Researcher: An exposed phenylalanine, paired with another on a short helix, marks this site on an OmpA family protein from Pseudoalteromonas. The binder is a nanobody, and both chains are numbered sequentially, without an antibody scheme.

The target is: MLKAQHMATVSQQAVTQLSFAVQFRTGTAQVESVYVDQLNSIIDLLNSDSRLSVQLYGYADQRGHSDDNSALSLSRSKNIAQYMLQNGIAMERIAIAGLGEEQAMFQSDDPEGLFFDRRVIIKVNDHLQKKSL

The starting binder is: QVQLQESGGGLVQAGGSLRLSCTASGRTFSINAVGWFRQAPGKDREFVAAISWSGDFTDNAGSVKGRFTISRDNAKNTVYLQMNSLKPEDTAVYYCAADALGPDDPNRFKIYWGQGTQVTVSS

Structure prediction before any mutation:
């Protein structure tokens, strides 16, 4: 199919895809206070254009059981979403997911994931627009 | 993309101190966090410490807790690893790594590695 033409048509509806990350301590879903300014800046961005929406992707490192990691990653996303809701962002503009160790950047035996996968990735995009690469 | 350059390695006596530096260049605005990793001869690479780029959120491996301190100077795009009370088992090549958005997919984080700096602790 005409993906290039289709993407050009979709790009007329303009999408700015911005990604941010919030890191978490081992085993916790508490949002650290050092991220409040970043979250407030994202909220300001969302308030500046009502067509924008946010997707929250929670991750956990690859230690522990898959079910526990899925619950933890979802709790991390939910805590970020709760902060945004409390600051006036409508629920329909927020999509949350917990990815556990699936989609983790690092393999289970890679030491890099002990820190870098303990996060929520926040993606801001136009919810009327198909995702661009 | 992000490029990383380590410095500050060398030979030191047990009980001594060294400070490693990791200076980032390129798309430094895209960095989420920087970590230090090490690999001793014949062993797997292991996590040492990490710090968030935009805040003072740090984490350390248990084996270095209380002895190593990670810090940052974002004005200089530099992360430091202060290593105190060094032991022969700390001997390794130390690598810094940055978790940053890649140029090809602005929604996907990638790991950028430095070339490493040798730390040798003699007894």

Modeller: All structures here are computer-generated, and binding effects are predicted from them, not measured. Initially, binder A33, F37, F47, A50 and I111 gather around that pair, target F115 and F116. Binder D59 and D99 form salt bridges with target R118 and R119, respectively.

Researcher: Does mutating the binder from V to Y at position 34, G to Q at 35 and N to H at 107 damage the interface?

Modeller: Yes, binding likely suffers badly, and no reliable pose emerges. Binder N107 had hydrogen bonds to target Q17, S19 and K123, while V34 and G35 only grazed target F116. Larger residues may crowd that spot, though any of the three mutations could be responsible.

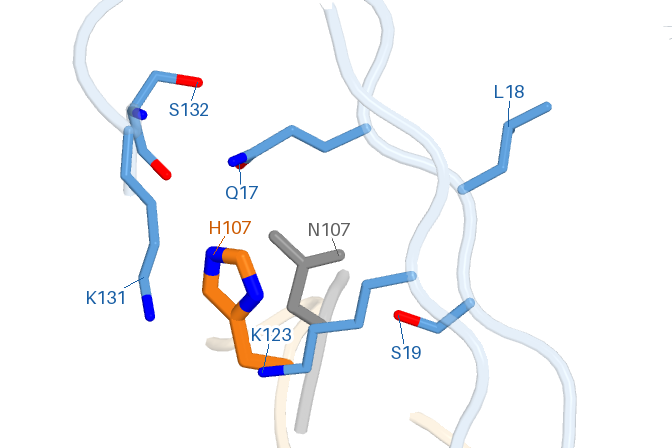
N to H at position 107, overlaid on the earlier pose, with the old side chain gray, the new orange, and target residues including Q17, S19 and K123 blue. Here and below, any dashes link polar atoms that lie close in one sampled model; the text goes by what most predictions agree on, which may be fewer bonds.

Researcher: I need something at least as good as the running best. Does S to M at position 52, T to I at 58, D to N at 99 and K to R at 110 clear that bar?

Modeller: No, it is predicted to fall short, and its placement is uncertain. Of the four original residues, only D99 made substantial contact, with target F116 and R119. Neutral asparagine cannot keep the salt bridge, a plausible cost.

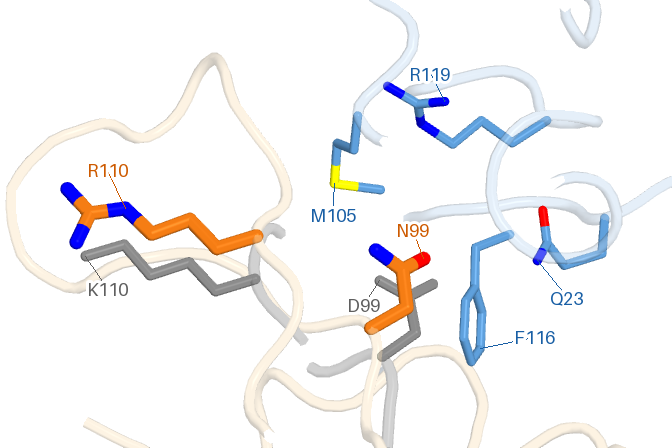
D to N at position 99 and K to R at 110, with target M105, F116 and R119.

Researcher: What does F to R at position 109 do to affinity?

Modeller: It raises predicted affinity, making this the running best. The phenylalanine rested on target A21 and I121. In a shifted pose, arginine forms a salt bridge with target D117, hydrogen-bonds to the backbones of Q103 and F116, and lies against M105. These gains apparently outweigh the nearby positive charge of target R119 and a lost hydrogen bond between binder N32 and target Q23.

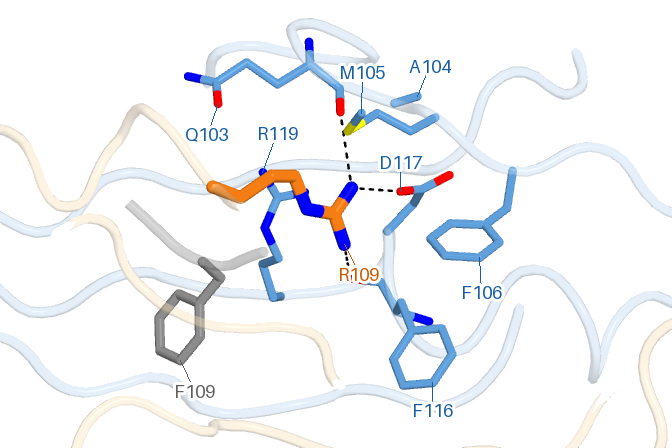
F to R at position 109, with target Q103, M105, F116, D117 and R119.

Researcher: Does the mutant with S to V at position 54, D to E at 104 and N to R at 107 hold on more tightly?

Modeller: Yes, by prediction, and all three carry forward. Valine settles against target Y35, which serine only brushed, and its nonpolar surface should suit that ring. Binder R107 keeps contact with target Y57 but loses the hydrogen bonds to Y59 and Q103. Position 104 has no stable partner either way. Valine is a plausible contributor, but its effect isn't isolated.

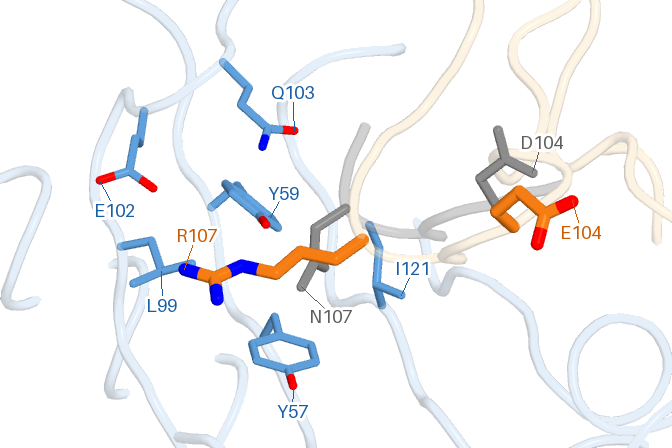
N to R at position 107 and D to E at 104, with target Y57, Y59 and Q103.

Researcher: I'm deciding whether to order I to V at position 111. Is it better or worse than the running best?

Modeller: Worse; predicted binding drops. Both side chains touch target M105 and F106, but valine is one carbon smaller and may fill the space less well. Elsewhere, binder V54 loses its contact with target Y35.

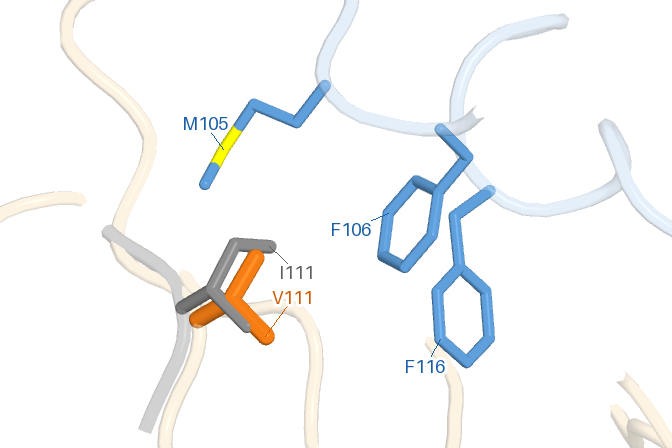
I to V at position 111, with target M105, F106 and F116.

Researcher: Would R to M at position 27, S to V at 52, F to V at 57 and L to Y at 101 harm the interface?

Modeller: Yes, expected binding suffers greatly, with no dependable pose. Binder F57 sat among target Q23, F24, R25, E32, Y35 and F115, a surface valine probably cannot span. Binder L101 also lay against target S19 and F20, so its replacement may matter too. Positions 27 and 52 offered little or no contact.

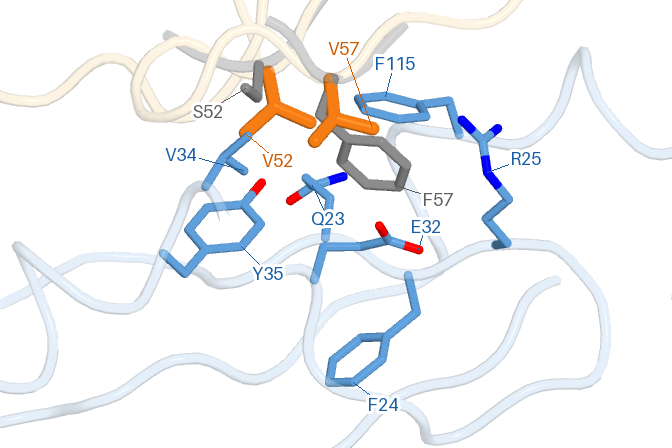
F to V at position 57 and S to V at 52, overlaid on the earlier pose beside target R25, Y35 and F115.

Researcher: Does D to N at position 59 with D to S at 99 at least match the running best?

Modeller: No, it is predicted to fall far short and cannot be placed reliably. Binder D59 paired with target R25 and R118, despite the nearby acidic E112, and binder D99 leaned on target F116. Losing those salt bridges is a reasonable suspect, though both aspartates change together.

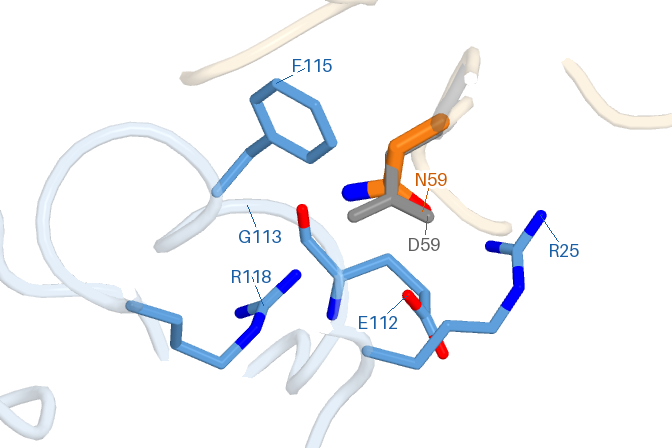
D to N at position 59, overlaid on the earlier pose beside target R25, E112 and R118.

Researcher: How do A to I at position 97 and R to G at 109 affect affinity?

Modeller: They lower computed affinity sharply. Isoleucine reaches target F106 and F116, where alanine hardly made contact. Glycine, however, gives up arginine's salt bridge to target D117 and its hydrogen bonds to the target backbone. The added packing seems unable to compensate, even with binder D99 regaining its bridge to target R119.

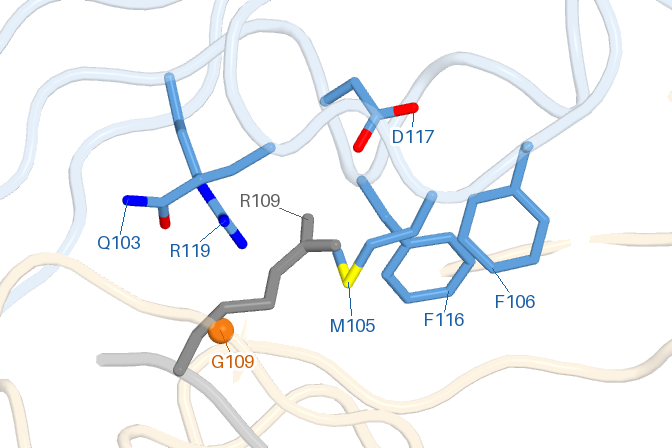
R to G at position 109, with target Q103, F116, D117 and R119.

Researcher: Is the grip tighter with F to L at position 29, F to I at 57 and D to T at 105?

Modeller: Seemingly not; the modelled grip loosens greatly, leaving no convincing pose. Binder F29 touched target Q17, and binder D105 skimmed target K123. F57 had much broader contacts. Since isoleucine is also hydrophobic, that position may need a flat ring, although the accompanying mutations cloud the inference.

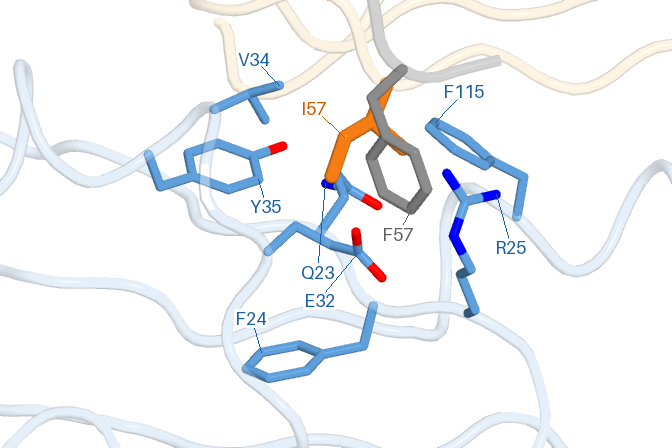
F to I at position 57, with target F24, R25, Y35 and F115.

Researcher: Would D to F at position 56 with P to M at 106 be a better or worse mutant to order?

Modeller: Much worse; predicted binding drops steeply. Binder D56 only brushed target V34, and phenylalanine finds no lasting partner. Proline fitted against target S19 and K123, which methionine scarcely reaches. Binder A33 also slips off target F115. These modest changes don't fully explain so large a loss.

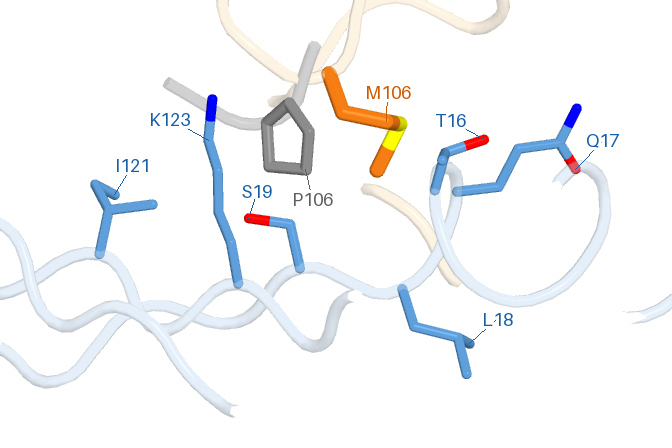
P to M at position 106, with target S19 and K123.

Researcher: Do G to S at position 55 and P to N at 106 damage the interface?

Modeller: No, they are predicted to benefit binding, and both join the running best. Serine lies against target V34 and Y35, where glycine merely grazed V34, and binder S52 now meets Y35 too. Asparagine keeps proline's contact with target K123 but loses S19. Fuller coverage around the tyrosine may explain the gain, though neither mutation appears alone.

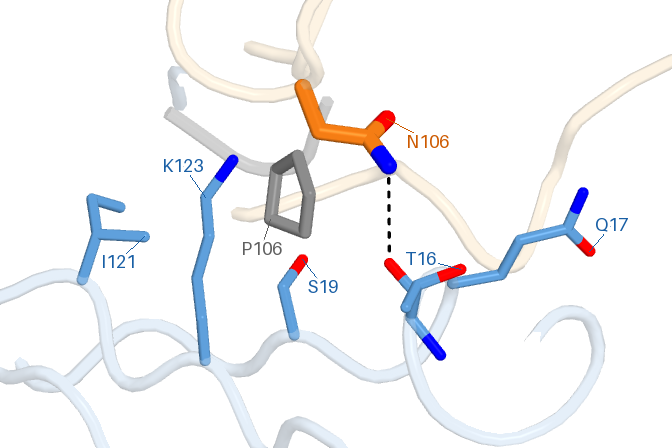
P to N at position 106, with target Q17, S19 and K123.

Researcher: Does A to W at position 33, G to M at 35, D to W at 59 and N to W at 106 meet the bar of the running best?

Modeller: No, the prediction falls far below it, without a trustworthy pose. Binder A33 and G35 sat by target F116, where there may be little room for bulk. Tryptophan at 59 also removes the salt bridge to target R25, and at 106 it replaces a residue touching target K123.

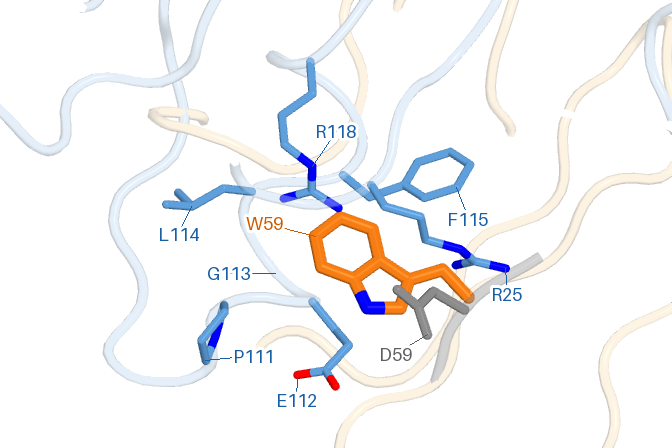
D to W at position 59, overlaid on the earlier pose beside target R25, E112 and F115.

Researcher: What happens to affinity with G to N at position 102 and I to V at 111?

Modeller: Predicted affinity falls a long way. Position 102 has no consistent target contact before or after, and valine still meets target M105 and F106. Binder L101 gains target S19 and I121, while binder S52 loses target Y35. The contacts leave the size of this drop unexplained.

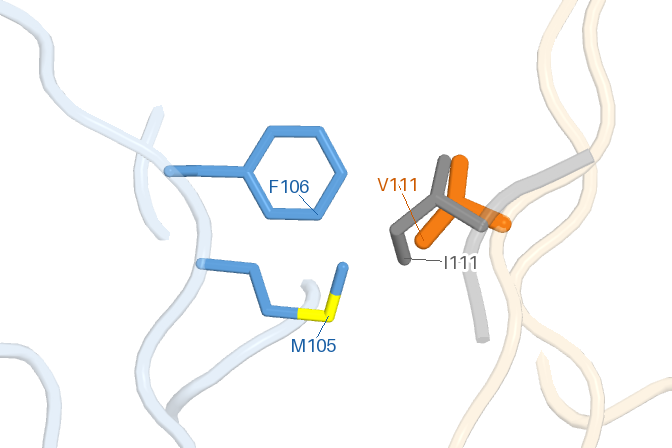
I to V at position 111, with target M105 and F106.

Researcher: Does the binder hold tighter with V to S at position 54, F to R at 57, and R to F at both 107 and 109?

Modeller: Seemingly not; its expected hold is far weaker and its pose unresolved. The mutations replace binder V54 and F57, both against target Y35, and binder R107, against target Y57. They also remove the charge that paired with target D117. Several patches are probably disrupted at once.

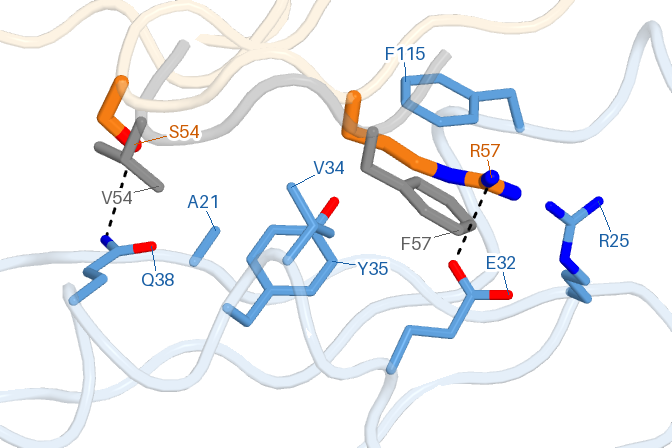
F to R at position 57 and V to S at 54, with target R25, Y35, Q38 and F115.

Researcher: Suppose I order L to G at position 101, G to N at 102, R to K at 108 and I to V at 111. Better or worse?

Modeller: Better; predicted binding improves, and all four carry forward. Positions 101 and 108 lose faint contacts, N102 grazes target K123, and V111 stays on target M105 and F106. Nearby, binder P103 gains contact with target Q17, and both its backbone and binder N106 hydrogen-bond to target K123. In exchange, binder R107 leaves target Y57, and the R107 and R109 backbones lose hydrogen bonds to target Q103.

The mutations at 102 and 111 fare badly as a pair on the same background, so the reversal depends on 101, 108 or both, perhaps through reshaping the CDR3 loop.

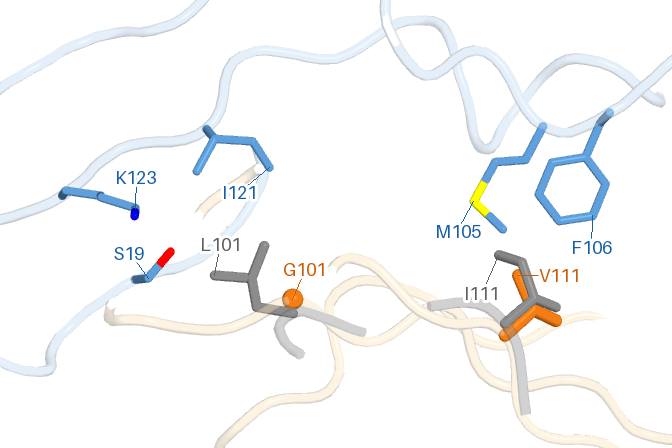
I to V at position 111 and L to G at 101, with target S19, M105, F106 and K123.

Researcher: Is the interface harmed by F to G at position 29, V to I at 34, F to N at 57 and R to Y at 107?

Modeller: Yes, modelled binding suffers severely, and no clear pose remains. Binder F29, V34 and R107 made only glancing contacts, whereas F57 nestled among target residues including F24, Y35 and F115. Exchanging that ring for a small polar amide is the likeliest cause, though not an isolated one.

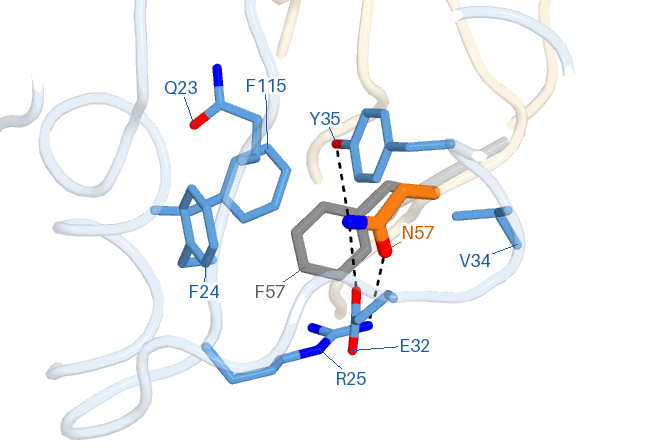
F to N at position 57, with target F24, R25, Y35 and F115.

Researcher: Is E to D at position 104 at least as good as the running best?

Modeller: Yes, it roughly matches it in predicted binding, so the running best keeps E104. Glutamate skims target Q17 and K123, and aspartate skims T16 and K123. With the charge preserved and so little contact, length seems unimportant.

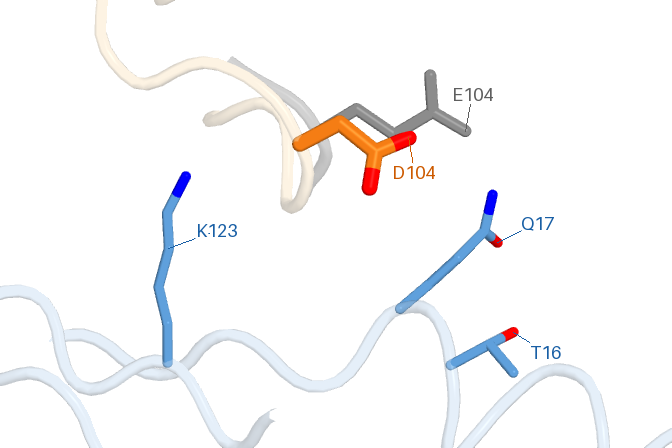
E to D at position 104, with target T16, Q17 and K123.

Researcher: Which design comes out best overall?

Modeller: The one carrying V54, S55, G101, N102, E104, N106, R107, K108, R109 and V111. It is predicted to bind far better than the start, with a confidently modelled interface.

Its sequence is: QVQLQESGGGLVQAGGSLRLSCTASGRTFSINAVGWFRQAPGKDREFVAAISWVSDFTDNAGSVKGRFTISRDNAKNTVYLQMNSLKPEDTAVYYCAADAGNPEDNRKRKVYWGQGTQVTVSS

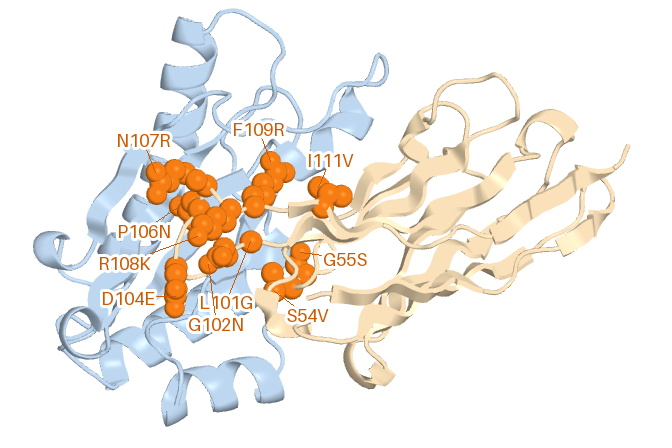
The final complex, with the target pale blue, the binder pale orange and side chains that differ from the start as orange spheres.

Researcher: What does this target want from a binder?

Modeller: The predictions favor a nonpolar cradle for target F115 and F116, built from binder A33, F37, F47 and A50. They also favor phenylalanine at 57, spanning the patch around target R25 and Y35, and aspartate at 59 to pair with R25. Every mutant replacing either fares far worse, though always alongside other mutations. Compact residues at 52, 54 and 55 complete the cover of target Y35.

The clearest single gain is arginine at 109, which reaches target D117 and nearby backbone. Binder P103 and N106 supply hydrogen bonds to target K123, and an aliphatic residue at 111 covers target M105 and F106, with valine succeeding only amid other loop mutations.

The predictions argue against removing the ring at 57, neutralizing 59 or 109, or adding bulk around 33 to 35. Losing aspartate at 99 also accompanies weaker predicted binding, so they favor keeping it beside target F116.